# Side-chain substitutions in a nanobody modelled against a bacterial family 4 glycosyl hydrolase

The target was a bacterial alpha-galactosidase/6-phospho-beta-glucosidase sequence, possibly a single domain: MTKFSVVVAGGGSTFTPGIVLMLLVNQDRFPLRALKFYDNDGARQEVIAEACKVILKEKAPDIAFSYTTDPEVAFSDVDFVMAHIRVGKYPMRETG

The starting binder was a nanobody (VHH): EVQLVESGGGLVQAGGSLGLSCSASGLTFDIFMSGWYRQAPGKQREFVARIYSSGSTKYADTVKGRFTISRDNAKNTVYLQMNSLKPEDTAVYYCSSITREFELYWGQGTLVTVSS

The predicted pose of the binder on its target:
Amino acid sequence: MTKFSVVVAGGGSTFTPGIVLMLLVNQDRFPLRALKFYDNDGARQEVIAEACKVILKEKAPDIAFSYTTDPEVAFSDVDFVMAHIRVGKYPMRETG
Amino acid sequence: EVQLVESGGGLVQAGGSLGLSCSASGLTFDIFMSGWYRQAPGKQREFVARIYSSGSTKYADTVKGRFTISRDNAKNTVYLQMNSLKPEDTAVYYCSSITREFELYWGQGTLVTVSS
């Protein structure tokens, strides 16, 4: 069975745990071999990532999990990038 | 509303000891893990110590054997005992806590200065 490697860009975002939970629920259709977080804010990412690591070890211990602040490490050997990307610039974000 | 308040920072000589505490108010008890981070002038905030709801702990290599994290659930308080302090431990120390619902809280920080 082909398994995918995914990086979550913005690993320090409070949306990242929801992405992880969604990936875990969908493993039958989208099996993972590896999951990485990338964020330039290392401390905030570490809090989120270490919390997610506990859940991943419990529910999907076969997935290789890591996180980094180095974009060369983050985007190496990755099939898909998932990101919380701000679309529409700041003025559109303020209107909702 | 949950607030984290650090206390115990101050000036201490190298080789000395200092105990930090982090009290949570707003009374949610569903804390998944708590930790301490520090930020020296001109540097990024870095991991120091973590305690999980299981009681398991983890430490940065630079503080292992010198610092101890602990928790008092009855007081909703996390502690960092810092021994054998070095000038490179000088930083603002922040506590953090994350709930099982992934609500992340940070304190405002407490300054620790270690003089040589």

The site was largely helical. On the target, V47, I48, A51, V54 and I55 formed a nonpolar patch, with P17 nearby and acidic E46 and E50 alongside. The binder met the patch through CDR1 and CDR3, while its CDR2 and framework faced the glutamates. Residues are numbered sequentially along each chain, not by an antibody scheme. All structures and binding outcomes were computed, and none was measured experimentally.

## 1. M33H

The M33H variant was predicted to bind far better than the starting design. Like methionine, this CDR1 histidine lay against target V47, E50 and A51, but it also hydrogen-bonded to the V47 backbone. Adding a polar anchor without sacrificing those contacts probably explained the gain. This variant became the working design.

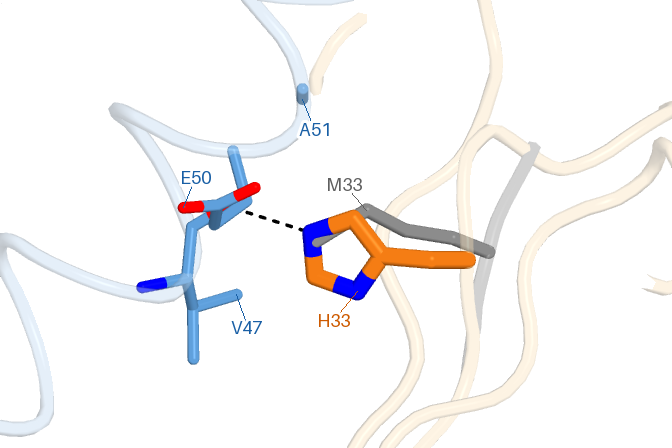
M33H beside target V47, E50 and A51, with the old side chain gray, the new one orange and target residues blue. Throughout, dashed lines are the polar contacts of just the one model drawn; a bond that most other predictions lack is treated as absent in the text.

## 2. Y52R

Y52R, in CDR2, was strongly unfavorable for predicted binding. Arginine replaced the tyrosine's hydrogen bond to target E50 with a salt bridge and still touched target V54. However, binder H33 lost its packing against target V47, and binder F102 against target C52. Charge pairing apparently could not compensate for a looser fit nearby.

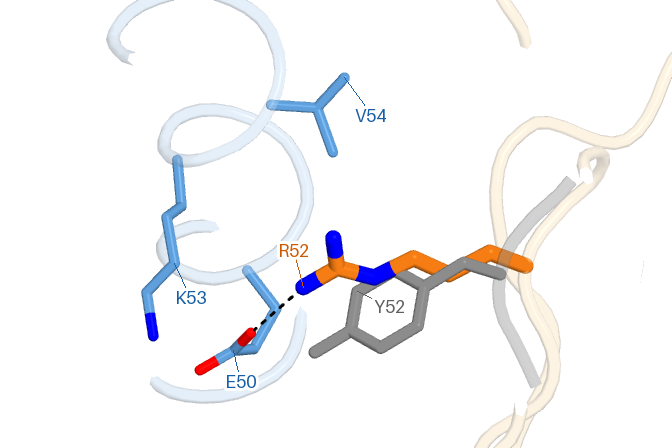
Y52R with target E50, K53 and V54.

## 3. F102M

With F102M, modelled association was heavily disfavored relative to the working design. The CDR3 phenylalanine had covered target P17, A51, C52 and I55, whereas methionine reached only P17 and A51. A slender, flexible chain seemed a poor replacement for a broad ring on this surface.

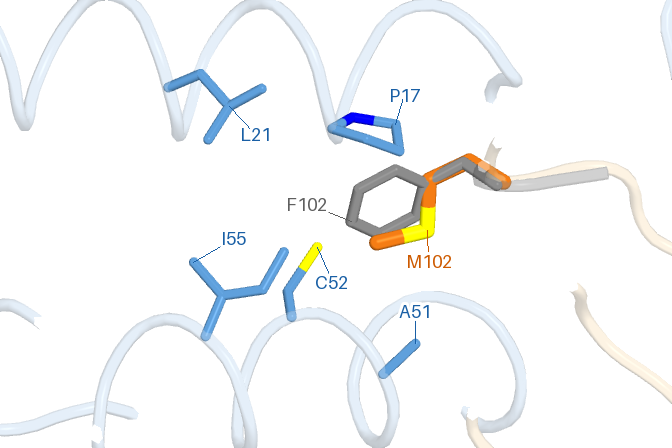
F102M with target P17, L21, A51, C52 and I55.

## 4. I98A and F102M

When I98A and F102M were made together in CDR3, predicted binding fell sharply. No reliable binding geometry emerged. Alanine shortened a side chain that had rested on target V47 and A51, but because F102M was already damaging alone, the cost of I98A remained unknown.

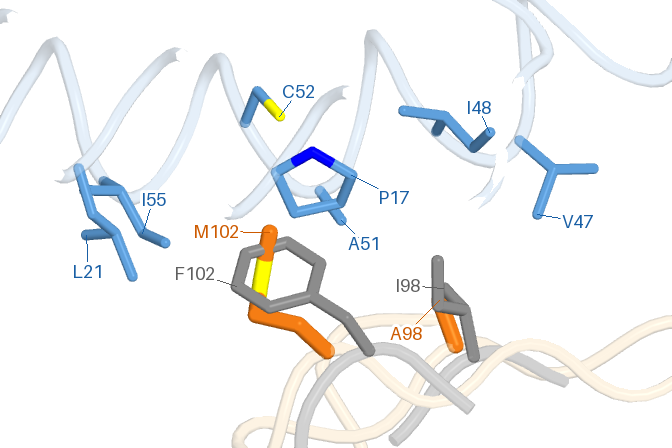
I98A and F102M with target P17, V47, A51, I55 and neighboring residues.

## 5. F32Y and H33A

F32Y with H33A made the binder a much poorer predicted partner. The complex could not be modelled with confidence. In CDR1, tyrosine added a hydroxyl to a ring that had contacted target A51, V54 and I55, while alanine removed the side chain bonded to the target V47 backbone. Either could have contributed.

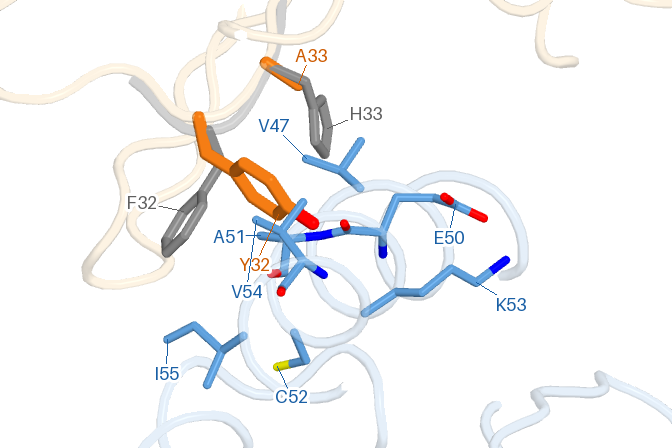
F32Y and H33A, overlaid on the earlier design's pose, near target V47, A51, V54 and I55.

## 6. F32Y and F102I

The variant combining F32Y and F102I was expected to bind far worse. Binder Y32 preserved the phenylalanine's contacts, but I102 retained only target P17, giving up A51, C52 and I55. Binder Y52 also left target V54. The lost coverage pointed toward the shorter, branched isoleucine, although neither substitution was isolated.

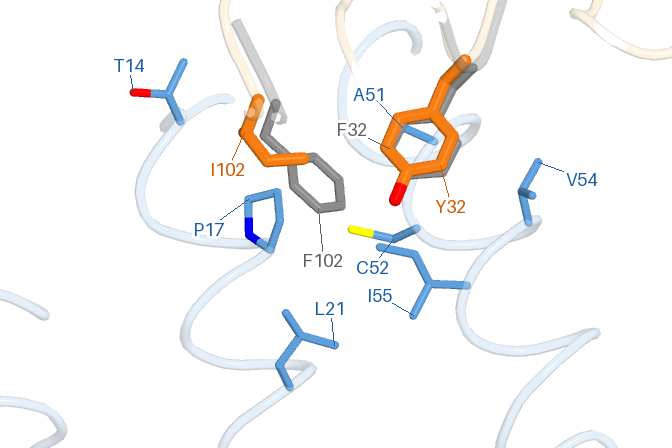
F32Y and F102I with target P17, A51, C52, V54 and I55.

## 7. F32L and F102Y

F32L with F102Y was highly unfavorable for computed binding. Binder L32 kept target A51 but lost V54 and I55, while Y102 kept target P17 and A51 but lost C52 and I55. Framework Y37 also lost its hydrogen bond to target E46. Withdrawal of both loops from target I55 offered a plausible explanation.

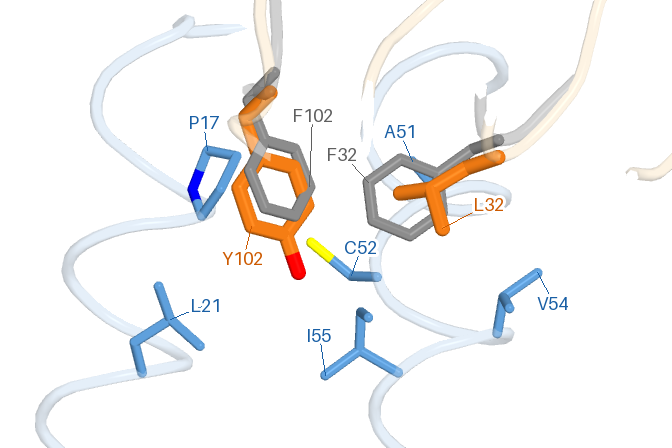
F32L and F102Y with target P17, A51, C52, V54 and I55.

## 8. Y52F and L104H

For the binder carrying Y52F and L104H, predicted association was strongly disfavored. Its placement on the target was uncertain. Phenylalanine lacked the hydroxyl that had bonded to target E50, and histidine put a polar ring where a CDR3 leucine had met target V47. Their effects could not be separated.

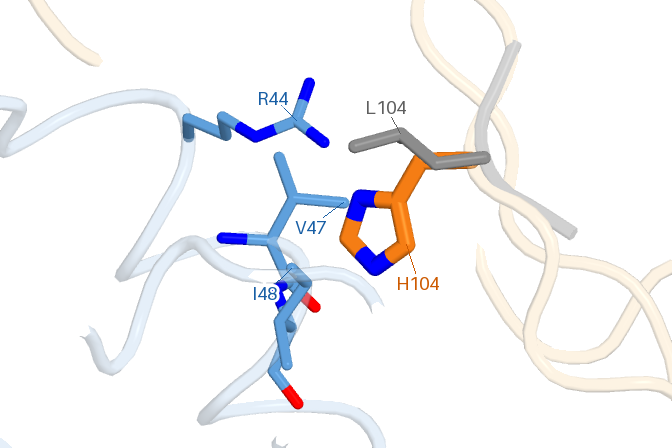
L104H, overlaid on the earlier design's pose, near target R44, V47 and I48.

## 9. R100Y and L104R

Introducing R100Y and L104R into CDR3 greatly reduced predicted binding. No dependable pose was obtained. Binder R100 had only grazed target V54 and E58, whereas L104 had rested on target V47. A positive charge beside that valine and target R44 may have been unsuitable, though the tyrosine could also have contributed.

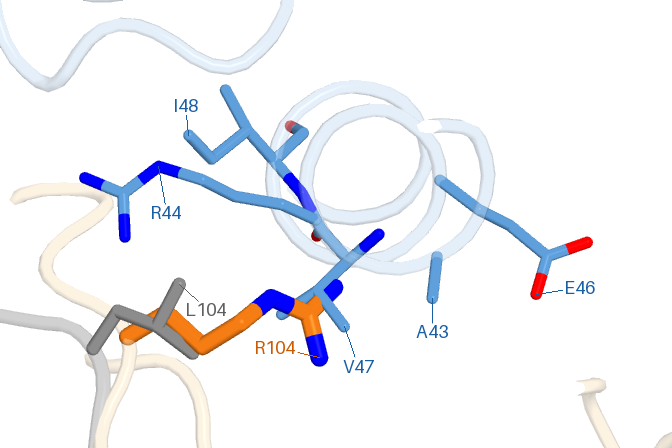
L104R, overlaid on the earlier design's pose, near target R44, E46, V47 and I48.

## 10. Y52N

Y52N left the binder with far weaker predicted binding. The model settled on no convincing arrangement. Asparagine can form hydrogen bonds, but it probably lacked the reach and flat surface that had let tyrosine engage both target E50 and V54.

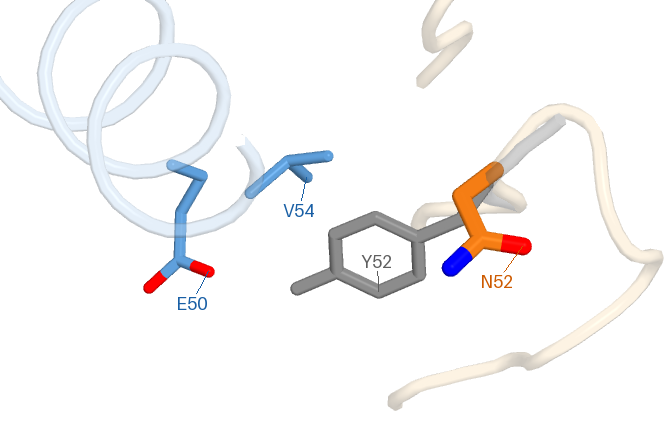
Y52N, overlaid on the earlier design's pose, near target E50 and V54.

## 11. S96V and F102W

The variant with S96V and F102W was predicted to bind better. In CDR3, valine packed against target V47, which serine had scarcely reached, while tryptophan maintained the contacts with target P17, A51, C52 and I55. Added nonpolar surface, from either residue or both, plausibly outweighed the lost salt bridge between binder R50 and target E50. Both substitutions joined M33H in the working design.

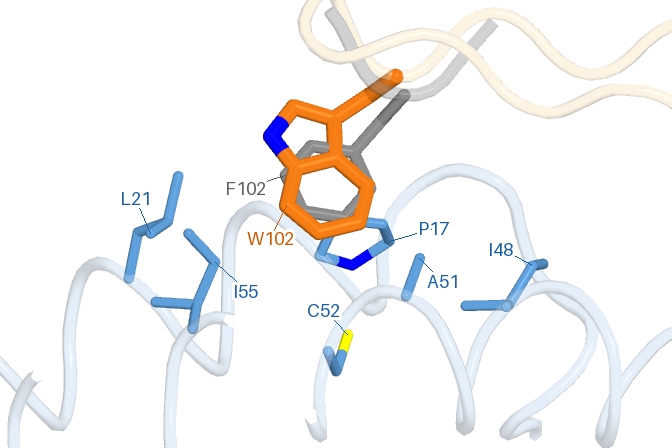
F102W with target P17, L21, I48, A51, C52 and I55.

## 12. R50G

R50G, in CDR2, was very unfavorable for modelled binding. The variant had no well-defined pose. Arginine had formed a salt bridge with target E46 and lain against target E50. Glycine removed both the charge and the side chain, probably leaving this acidic edge poorly complemented.

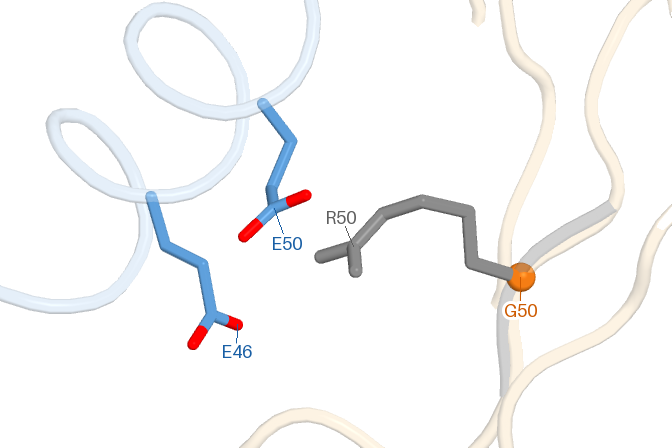
R50G, overlaid on the earlier design's pose, near target E46 and E50.

## 13. F32L and L104F

With F32L and L104F, computed association was markedly disfavored relative to the working design. Binder L32 retained target A51, V54 and I55. Binder F104 extended beyond target V47 to R44, I48, M92 and E94, and its backbone hydrogen-bonded to those of target R93 and T95. Although framework R45 lost target A43, the contacts did not explain so large a decline.

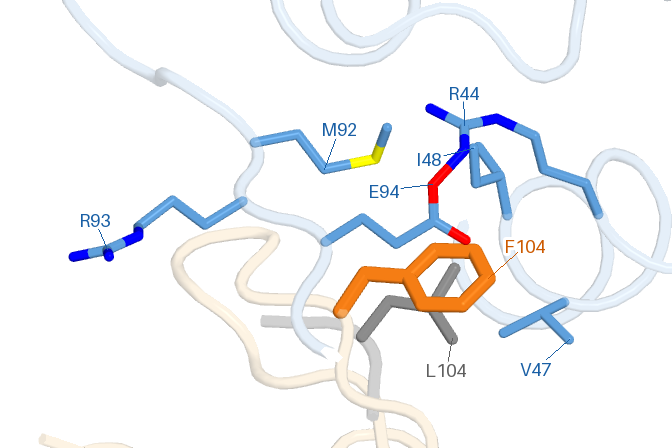
L104F with target R44, V47, I48, M92, R93 and E94.

## 14. F32W

When F32W was made alone, predicted binding went down. Tryptophan kept target A51 and I55 but lost V54. Neighboring binder H33 lost its backbone hydrogen bond and its packing against target V47 and E50. The bulkier ring apparently displaced CDR1, a cost not offset by the restored salt bridge from binder R50 to target E50.

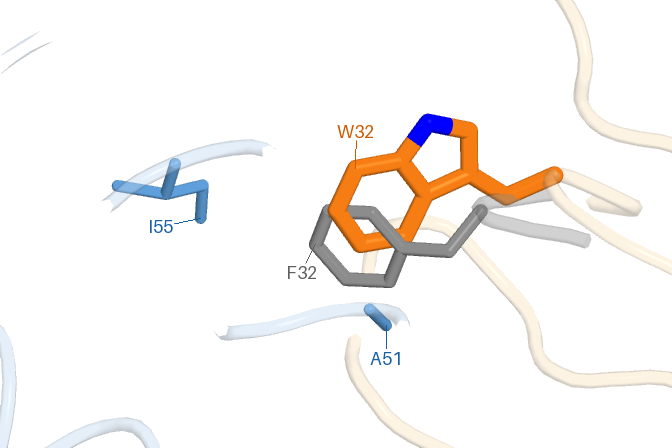
F32W with target A51 and I55, the old binder overlaid on the new pose.

## 15. F32W and Y52D

F32W combined with Y52D made predicted binding much worse. No trustworthy complex resulted. Tryptophan had already been unfavorable alone, and aspartate probably added repulsion by placing a negative charge where tyrosine had hydrogen-bonded to target E50.

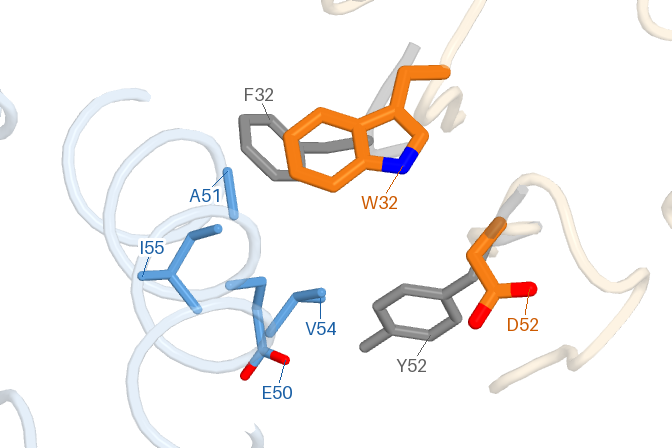
F32W and Y52D, overlaid on the earlier design's pose, near target E50, A51, V54 and I55.

## 16. V96S and W102Y

The variant carrying V96S and W102Y was expected to bind far less well. Serine again only brushed target V47, and tyrosine held target P17 and A51 but lost C52 and I55, as in variant 7. Its hydroxyl may have suited this nonpolar surface poorly, although the simultaneous loss of valine prevented firm attribution.

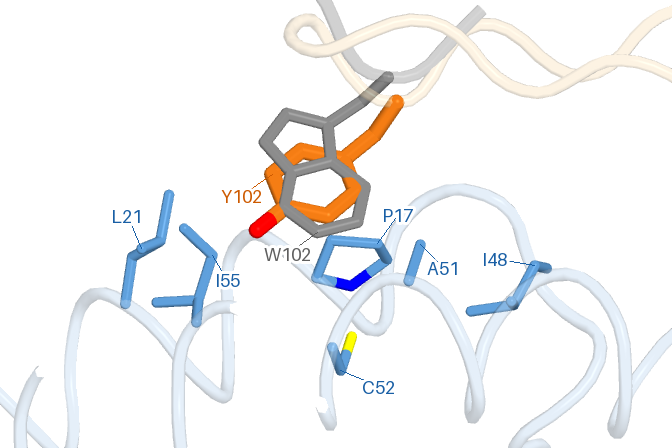
W102Y with target P17, L21, I48, A51, C52 and I55.

## 17. I98L and R100K

I98L with R100K was favorable for predicted binding. In CDR3, leucine kept target V47 and I48 but released A51, while lysine made no persistent contact where arginine had skimmed target V54, I55 and E58. Framework Y37 gained packing against target E46, whereas binder H33 lost target E50 and binder W102 lost target C52. These shifts did not clearly explain the improvement. Both substitutions entered the working design.

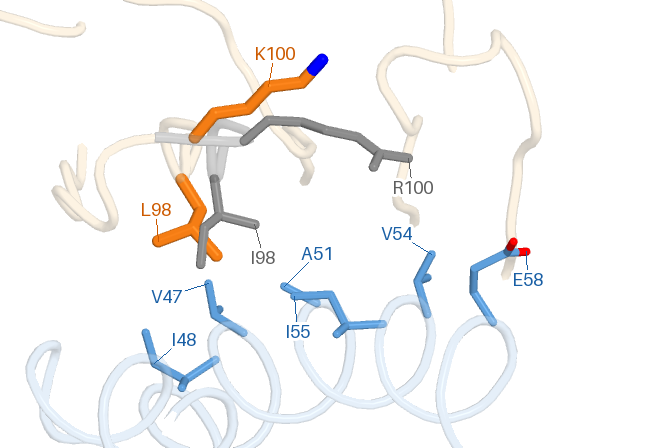
I98L and R100K with target V47, I48, A51, V54, I55 and E58.

## The resulting design and the preferences of the site

The best design overall carried M33H, S96V, I98L, R100K and F102W: EVQLVESGGGLVQAGGSLGLSCSASGLTFDIFHSGWYRQAPGKQREFVARIYSSGSTKYADTVKGRFTISRDNAKNTVYLQMNSLKPEDTAVYYCVSLTKEWELYWGQGTLVTVSS

It was predicted to bind far better than the starting nanobody, with a confidently modelled interface.

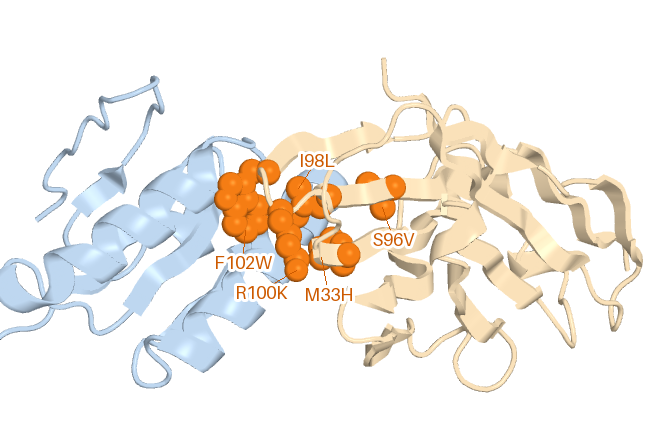
The final complex, with the target pale blue, the binder pale orange and side chains differing from the start as orange spheres.

The predictions favored nonpolar coverage of the target helix. At binder position 102, phenylalanine or tryptophan spanned target P17, A51 and I55, whereas variants with methionine, isoleucine or tyrosine fared poorly and, wherever a pose was resolved, missed I55 from this position. Phenylalanine remained preferred at binder position 32, over target A51, V54 and I55. Aliphatic residues at binder positions 96, 98 and 104 surrounded target V47, although their individual contributions were not isolated.

The favored polar groups were histidine at binder position 33, bonded to the target V47 backbone, and arginine at 50, paired with target E46. Tyrosine at binder position 52, beside target E50 and V54, outperformed every replacement tried. In the final model, framework Y37 also bonded to target E46 and binder K58 paired with target E50, though neither was varied.

The predictions argued against enlarging binder F32, removing the R50 side chain, or making position 52 short or charged. Every variant that replaced binder L104 also declined, though always with a second substitution. An extra salt bridge or a wider footprint did not by itself make a better predicted binder.